Client: Which surface of the target, an ACB domain-containing protein, does this nanobody cover?

The target sequence is: MSEAFNKAAEDVKVLKSTPSNEELLELYGLFKQATVGDVNTDRPGMFDLKGKSKWDSWKGREGLSKADAEAKYIETANGLIAKYGKA

The starting nanobody is: DVQLVESGGGLVNPGGSLRLSCAASGRISSVAQTGWFRQAPGKEREFVVAIAGNGDTYDAVSLEGRFTISRDNAKNTVYLQINSLRPEDTAVYYCASASLLSPYGEMDEDEVDYWGQGTLVTVSS

Predicted structure:
Amino acid sequence: MSEAFNKAAEDVKVLKSTPSNEELLELYGLFKQATVGDVNTDRPGMFDLKGKSKWDSWKGREGLSKADAEAKYIETANGLIAKYGKA
Amino acid sequence: DVQLVESGGGLVNPGGSLRLSCAASGRISSVAQTGWFRQAPGKEREFVVAIAGNGDTYDAVSLEGRFTISRDNAKNTVYLQINSLRPEDTAVYYCASASLLSPYGEMDEDEVDYWGQGTLVTVSS
Repeated sequence: MSEAFNKAAEDVKVLKSTPSNEELLELYGLFKQATVGDVNTDRPGMFDLKGKSKWDSWKGREGLSKADAEAKYIETANGLIAKYGKA
Repeated sequence: DVQLVESGGGLVNPGGSLRLSCAASGRISSVAQTGWFRQAPGKEREFVVAIAGNGDTYDAVSLEGRFTISRDNAKNTVYLQINSLRPEDTAVYYCASASLLSPYGEMDEDEVDYWGQGTLVTVSS
């Protein structure tokens, strides 16, 4: 992973306020696509609604190259850093 | 490069309380969340509670608020307070850390980068 990716990932850990679940789901899906690639697990089943949402976010980025997902992650993370500020 | 060491497990009576500790060392600046999982005999390991870098805490809904996480930054230690203990709380409790800030605050096992060795909590009848 690039220095820019690593910096962005570290910076979103120290935001002054916690982003919304929708914002965190987007980061999650992009992070998984950038680090693992296409979804490689089955969609979670019965009683795991939050796991389904996480999986669906990752699945929604299926087909993006790791490099493209990395670039989108950096852009998204930097947007959140600007919005919420670092602590 | 993060090491997690749990302590505080043991035998307790139903209705009692217990505090577990998880001391972290190594590259702790890389940690986005620290939390606790547990594995009862014959069951899959399940999420219990987590604390994020900004101090927000998240617990599994099924635990009805009986489990409270806290952090002492000076000691790089995370605590799990377990109240109103029941026999079904008998499990090995694992400290876990992740570099990914998880949506909803709950951690999945595949998001965990580092595990502790586990500490056994036994609730007698």

Consultant: It covers a mostly helical face where lysines flank a hydrophobic patch. With each chain numbered sequentially, not by an antibody scheme, CDR3 lies across the target's Leu24, Leu25, Tyr28 and Phe31 and forms salt bridges with its Lys50 and Lys54. CDR1 meets target Lys13, and CDR2 reaches target Thr18. All structures and binding outcomes here come from computation, not measurement.

Client: What happens when the nanobody carries N54E and Y104D?

Consultant: Predicted affinity is essentially unchanged, so the starting design stays. In CDR2, Glu54 loses Asn54's hydrogen bond to target Thr18. In CDR3, Tyr104 has a backbone hydrogen bond to target Asn21 and packs against Asn21, Leu25, Lys50 and Ser53, whereas Asp104 keeps only Lys50. The pose shifts and binder Glu106 loses its salt bridge, but new contacts with target Val12, Lys13 and Lys16 may compensate.

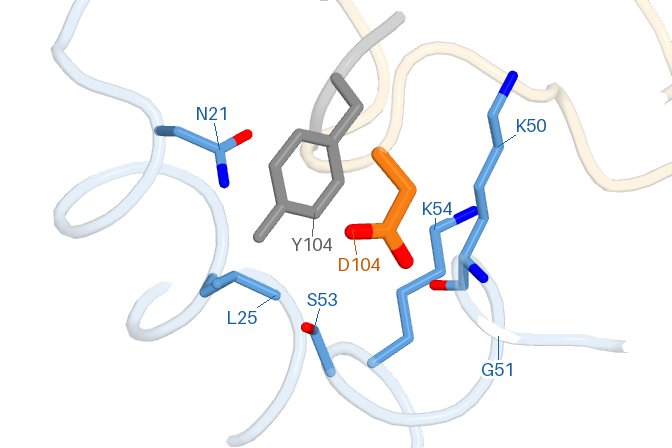
Y104D near target Asn21, Leu25 and Lys50, with the old side chain gray, the new one orange and target residues blue. Only one of the repeated predictions is pictured each time, with dashes for its possible hydrogen bonds; some don't hold up in repeat predictions, and the text doesn't count them.

Client: What about P103L in CDR3?

Consultant: This mutant is predicted to bind more weakly. Pro103 nestles against target Leu24, Leu25 and Lys54, but with leucine no reliable pose emerges. Both are hydrophobic, so proline's compact ring or its restraint on the backbone probably matters.

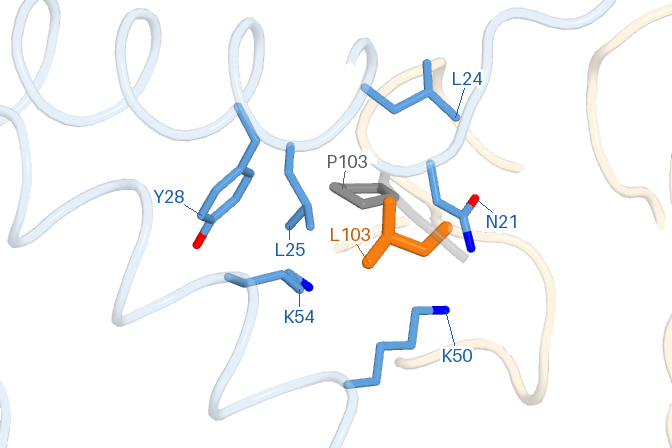
P103L beside target Leu24, Leu25, Tyr28 and Lys54.

Client: And S30R in CDR1?

Consultant: The replacement is predicted to boost binding, making this the best design so far. Serine and arginine form the same backbone hydrogen bond to target Lys13, so the contacts leave the gain unexplained.

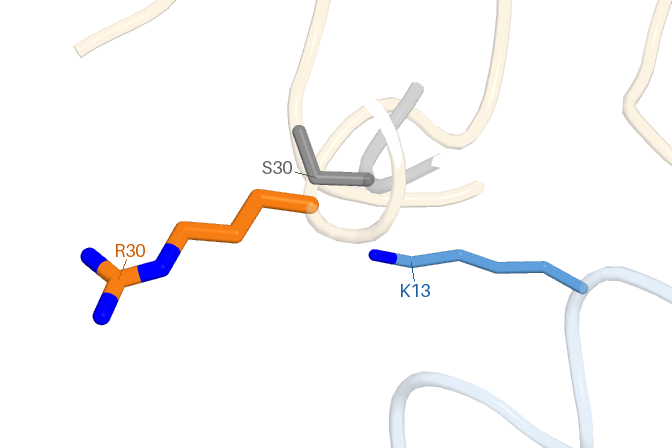
S30R beside target Lys13.

Client: With Arg30 in place, how do A32L and N54L fare?

Consultant: Predicted binding holds level, and neither is kept. Leu54 packs against target Val14 and Thr18, where Asn54 now only grazes the surface. But Leu32 in CDR1 gives up alanine's contact with target Lys13, and Arg30 loses its hydrogen bond. The gain and losses may cancel.

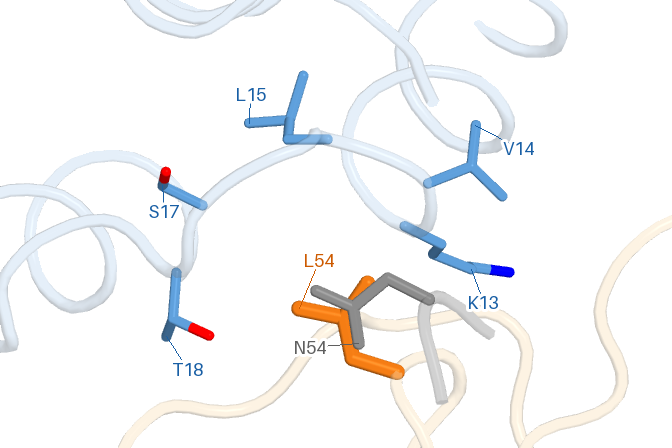
N54L near target Lys13, Val14 and Thr18.

Client: What does Y104L do?

Consultant: It is predicted to destabilize the complex. Tyrosine's ring spans target Asn21, Leu25, Lys50 and Ser53, while the leucine mutant has no dependable pose. Hydrophobicity alone seems a poor substitute.

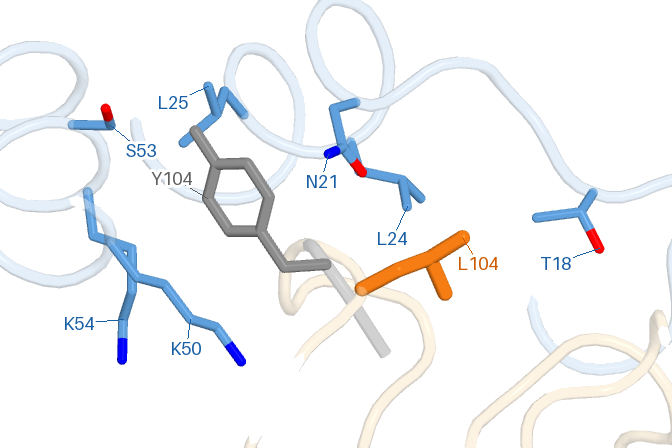
Y104L among target Asn21, Leu25, Lys50 and Ser53.

Client: Suppose N54D is paired with Y104S?

Consultant: Predicted affinity falls, and the nanobody cannot be placed with confidence. Asn54 has little contact to lose, so removing Tyr104's broad packing is the likelier cause, though the two effects are not separated.

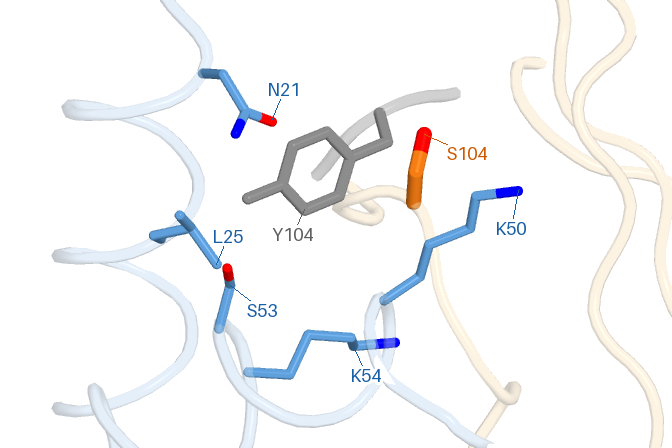
Y104S near target Asn21, Leu25 and Lys50.

Client: How about G53M and Y58R, both in CDR2?

Consultant: The calculation is indifferent, so the S30R design remains the best so far. Methionine, like glycine, only brushes target Lys13, and neither residue at binder position 58 makes lasting contact.

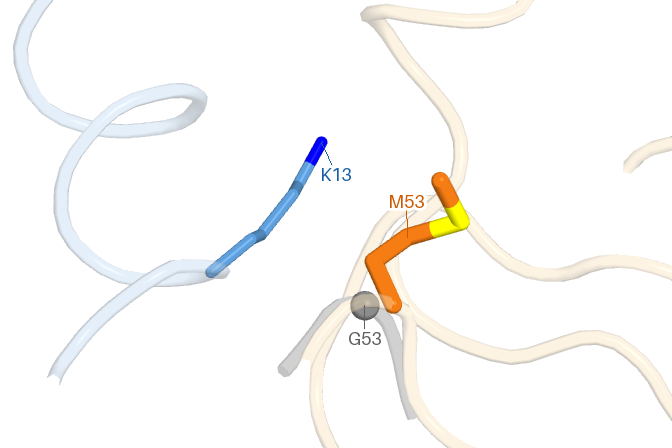
G53M near target Lys13.

Client: And G53T together with P103G?

Consultant: That pair is disfavored by the calculation and yields no trustworthy pose. Gly53 hardly meets the target, whereas Pro103 rests on its Leu24, Leu25, Tyr28 and Lys54. Glycine removes that ring and may loosen CDR3, although threonine could contribute too.

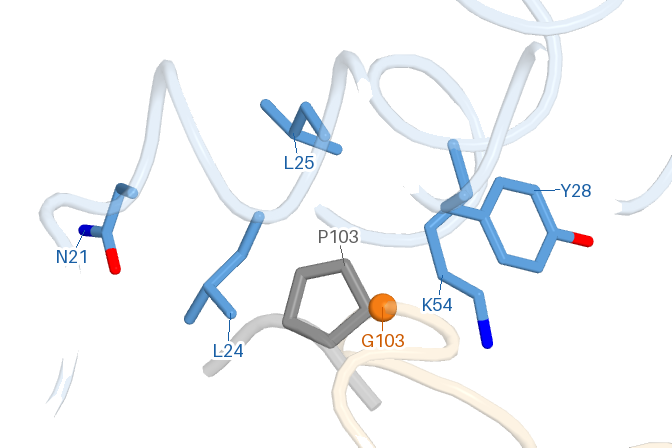
P103G beside target Leu24, Leu25, Tyr28 and Lys54.

Client: What comes of L100I and E111D in CDR3?

Consultant: Together they are predicted to stabilize the complex, and both carry forward. Ile100 retains leucine's packing on target Tyr28 and Phe31 and adds Lys32. Asp111 keeps glutamate's salt bridge to target Lys54, forms another with Lys32, and both packs against and hydrogen bonds to Tyr28. Binder Leu101 also gains contact with target Val12. The shorter acid appears to fit well between the lysines, but either replacement could account for the gain.

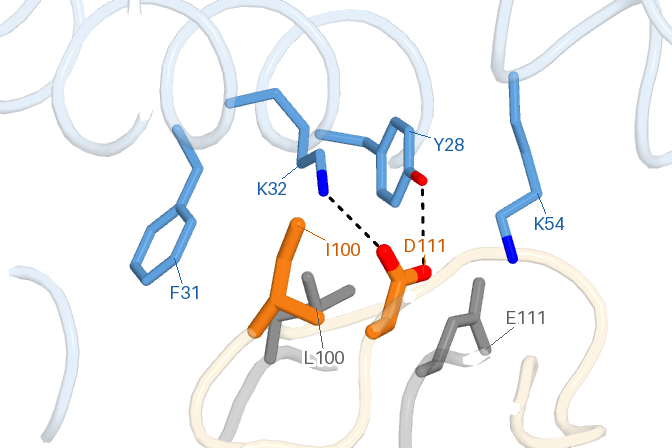
E111D and L100I with target Tyr28, Phe31, Lys32 and Lys54.

Client: On that design, what about A52L with Y104L?

Consultant: Predicted affinity falls sharply. Tyr104 here packs on target Asn21, Leu25, Lys50 and Lys54. Leu104 retains only Asn21 and Lys50, though it adds a backbone hydrogen bond to Asn21. In CDR2, Leu52 just skims target Thr18, and Asp56 gains a hydrogen bond to it. Lost tyrosine packing is the likely cause, since Y104L alone is also disfavored.

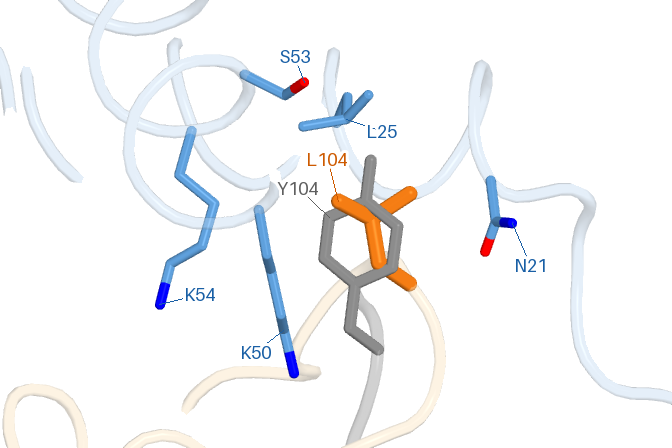
Y104L near target Asn21, Leu25, Lys50 and Lys54.

Client: And A52L with Q33E?

Consultant: This mutant is predicted to bind more tightly and becomes the best design so far. Neither position holds a steady target contact before or after, so the effect is presumably indirect, perhaps through the shapes of CDR1 and CDR2. Binder Val31 now packs on target Glu10 and Val14, and Asn54 forms a backbone-to-backbone hydrogen bond with target Lys13. Meanwhile, binder Ala32 leaves Lys13 and Asp111 loses its bridge to Lys54.

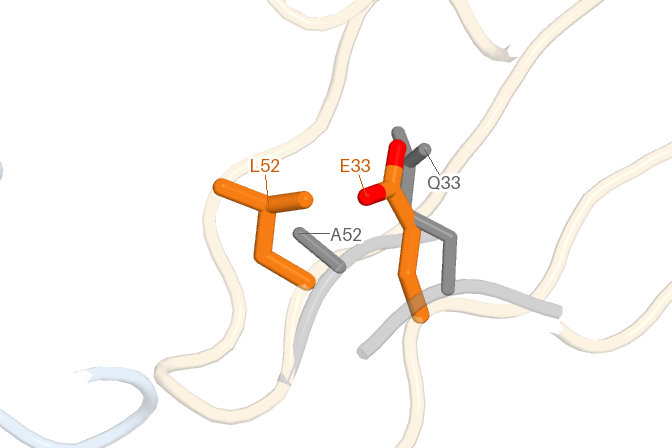
Q33E and A52L, with no target residue close enough to draw.

Client: What follows from adding G53S and E106L?

Consultant: They are predicted to diminish binding. Ser53, like glycine, scarcely reaches target Lys13 and Val14. In CDR3, Leu106 loses Glu106's backbone hydrogen bond to target Lys54 and removes an acid from a lysine-rich area. Binder Asp110 also approaches target Asp48, which may cause repulsion. Arg30 and Ala32 regain target Lys13, but the new Val31 and Asn54 contacts disappear.

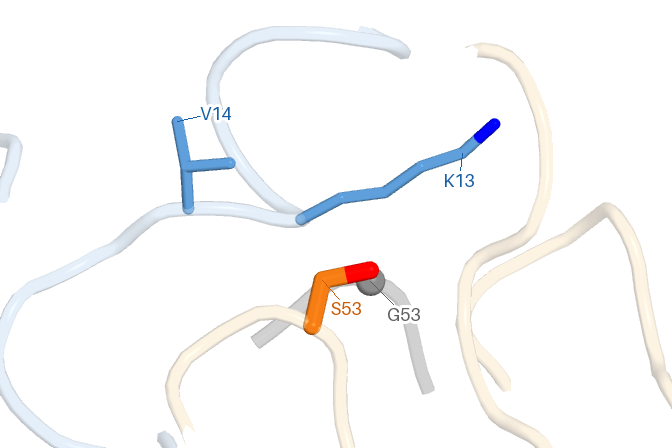
G53S near target Lys13 and Val14.

Client: How do D56Y and P103N turn out?

Consultant: The calculation strongly disfavors them and finds no convincing pose. The pair removes both the aspartate that hydrogen bonds to target Thr18 and the proline seated on target Leu24, Leu25 and Tyr28. Polar asparagine plausibly suits that patch poorly, but its share is uncertain.

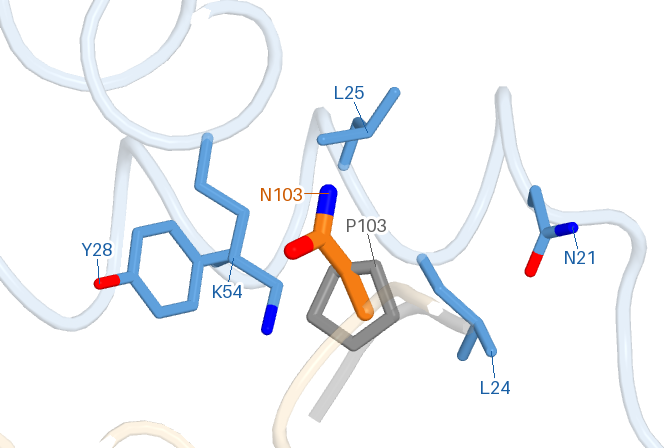
P103N, laid onto the earlier design's pose, near target Leu24, Leu25, Tyr28 and Lys54.

Client: What about S102D in CDR3?

Consultant: Predicted affinity rises, and the replacement is kept. Ser102 merely grazes target Leu24, whereas Asp102 forms a salt bridge with target Lys54, the likely source of the gain. Binder Glu106 bridges to target Lys50 again, and Arg30 and Ala32 return to Lys13, although Val31's packing and Asp56's hydrogen bond are lost.

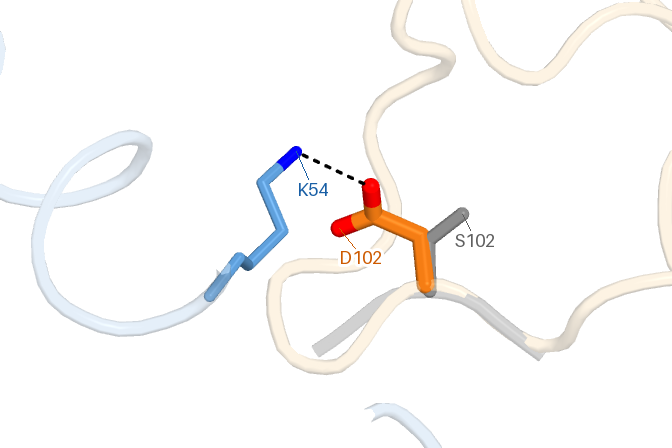
S102D beside target Lys54.

Client: With Asp102 present, what does Y104Q do?

Consultant: It is predicted to diminish binding greatly. Tyr104 packs on target Asn21, Lys50 and Lys54, while glutamine hydrogen bonds to Asn21 and packs only on Lys50. That bond, plus new packing of binder Asn54 on target Val14, apparently cannot replace a flat ring lying against the lysines' carbon chains.

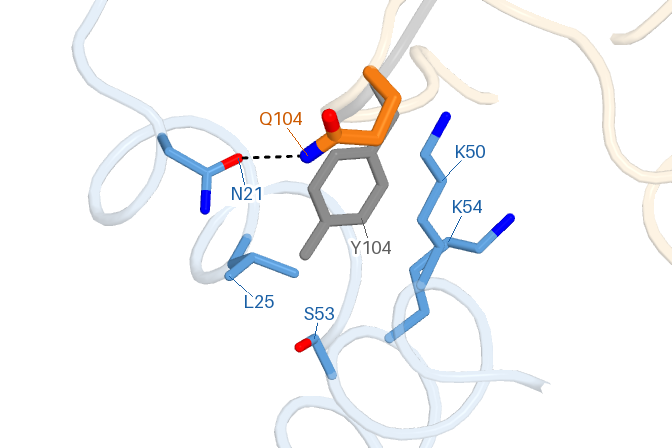
Y104Q near target Asn21, Lys50 and Lys54.

Client: And P103R?

Consultant: This mutant is predicted to bind far more weakly, with no credible pose. Proline's contacts with target Leu24, Leu25, Tyr28 and Lys54 probably depend on its snug shape, and a long, positive side chain near Lys54 may worsen the mismatch.

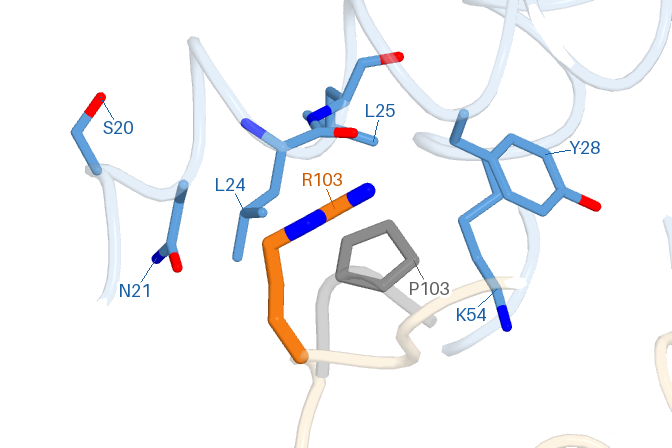
P103R among target Leu24, Leu25, Tyr28 and Lys54.

Client: Which design comes out best overall?

Consultant: The one combining S30R, Q33E, A52L, L100I, S102D and E111D. It is predicted to bind far more tightly than the starting nanobody, and its interface is modelled with confidence.

Its sequence is: DVQLVESGGGLVNPGGSLRLSCAASGRISRVAETGWFRQAPGKEREFVVAILGNGDTYDAVSLEGRFTISRDNAKNTVYLQINSLRPEDTAVYYCASASILDPYGEMDEDDVDYWGQGTLVTVSS

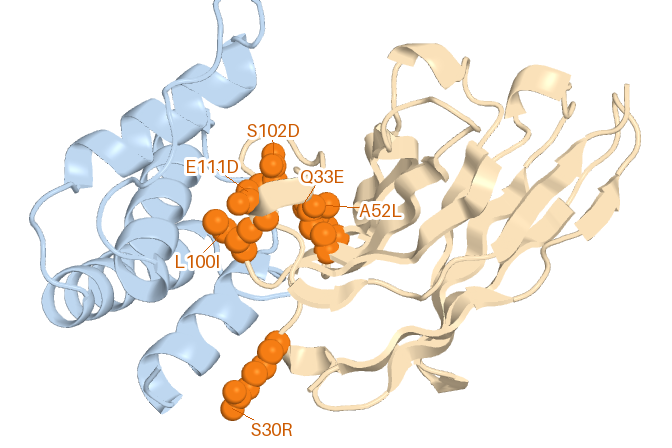
The final complex, with the target pale blue, the binder pale orange and side chains that differ from the start as orange spheres.

Client: So what does this target want from a binder?

Consultant: The predictions favor a CDR3 that covers the hydrophobic patch and offers acids to the surrounding lysines. Binder Ile100 packs on target Tyr28, Phe31 and Lys32, Pro103 fits against Leu24, Leu25 and Tyr28, and Tyr104 lies on Asn21, Lys50 and Lys54. Among the binder's acids, Asp102 and Asp108 pair with target Lys54, Glu106 with Lys50, and Asp111 with Lys32.

Target Lys13 provides a second anchor, through backbone hydrogen bonds from binder Arg30, Asn54 and Ser99 and packing by the small Ala32. The calculation also favors arginine at binder position 30 and the Glu33 and Leu52 pair, with no direct side-chain contact to explain either.

Avoid replacing Pro103, since every mutant lacking it is disfavored. Keep the aromatic ring at 104 too: only aspartate breaks even there, alongside N54E and in a shifted pose. Be wary of trading Glu106 for a hydrophobic residue, though that evidence comes from a double mutant.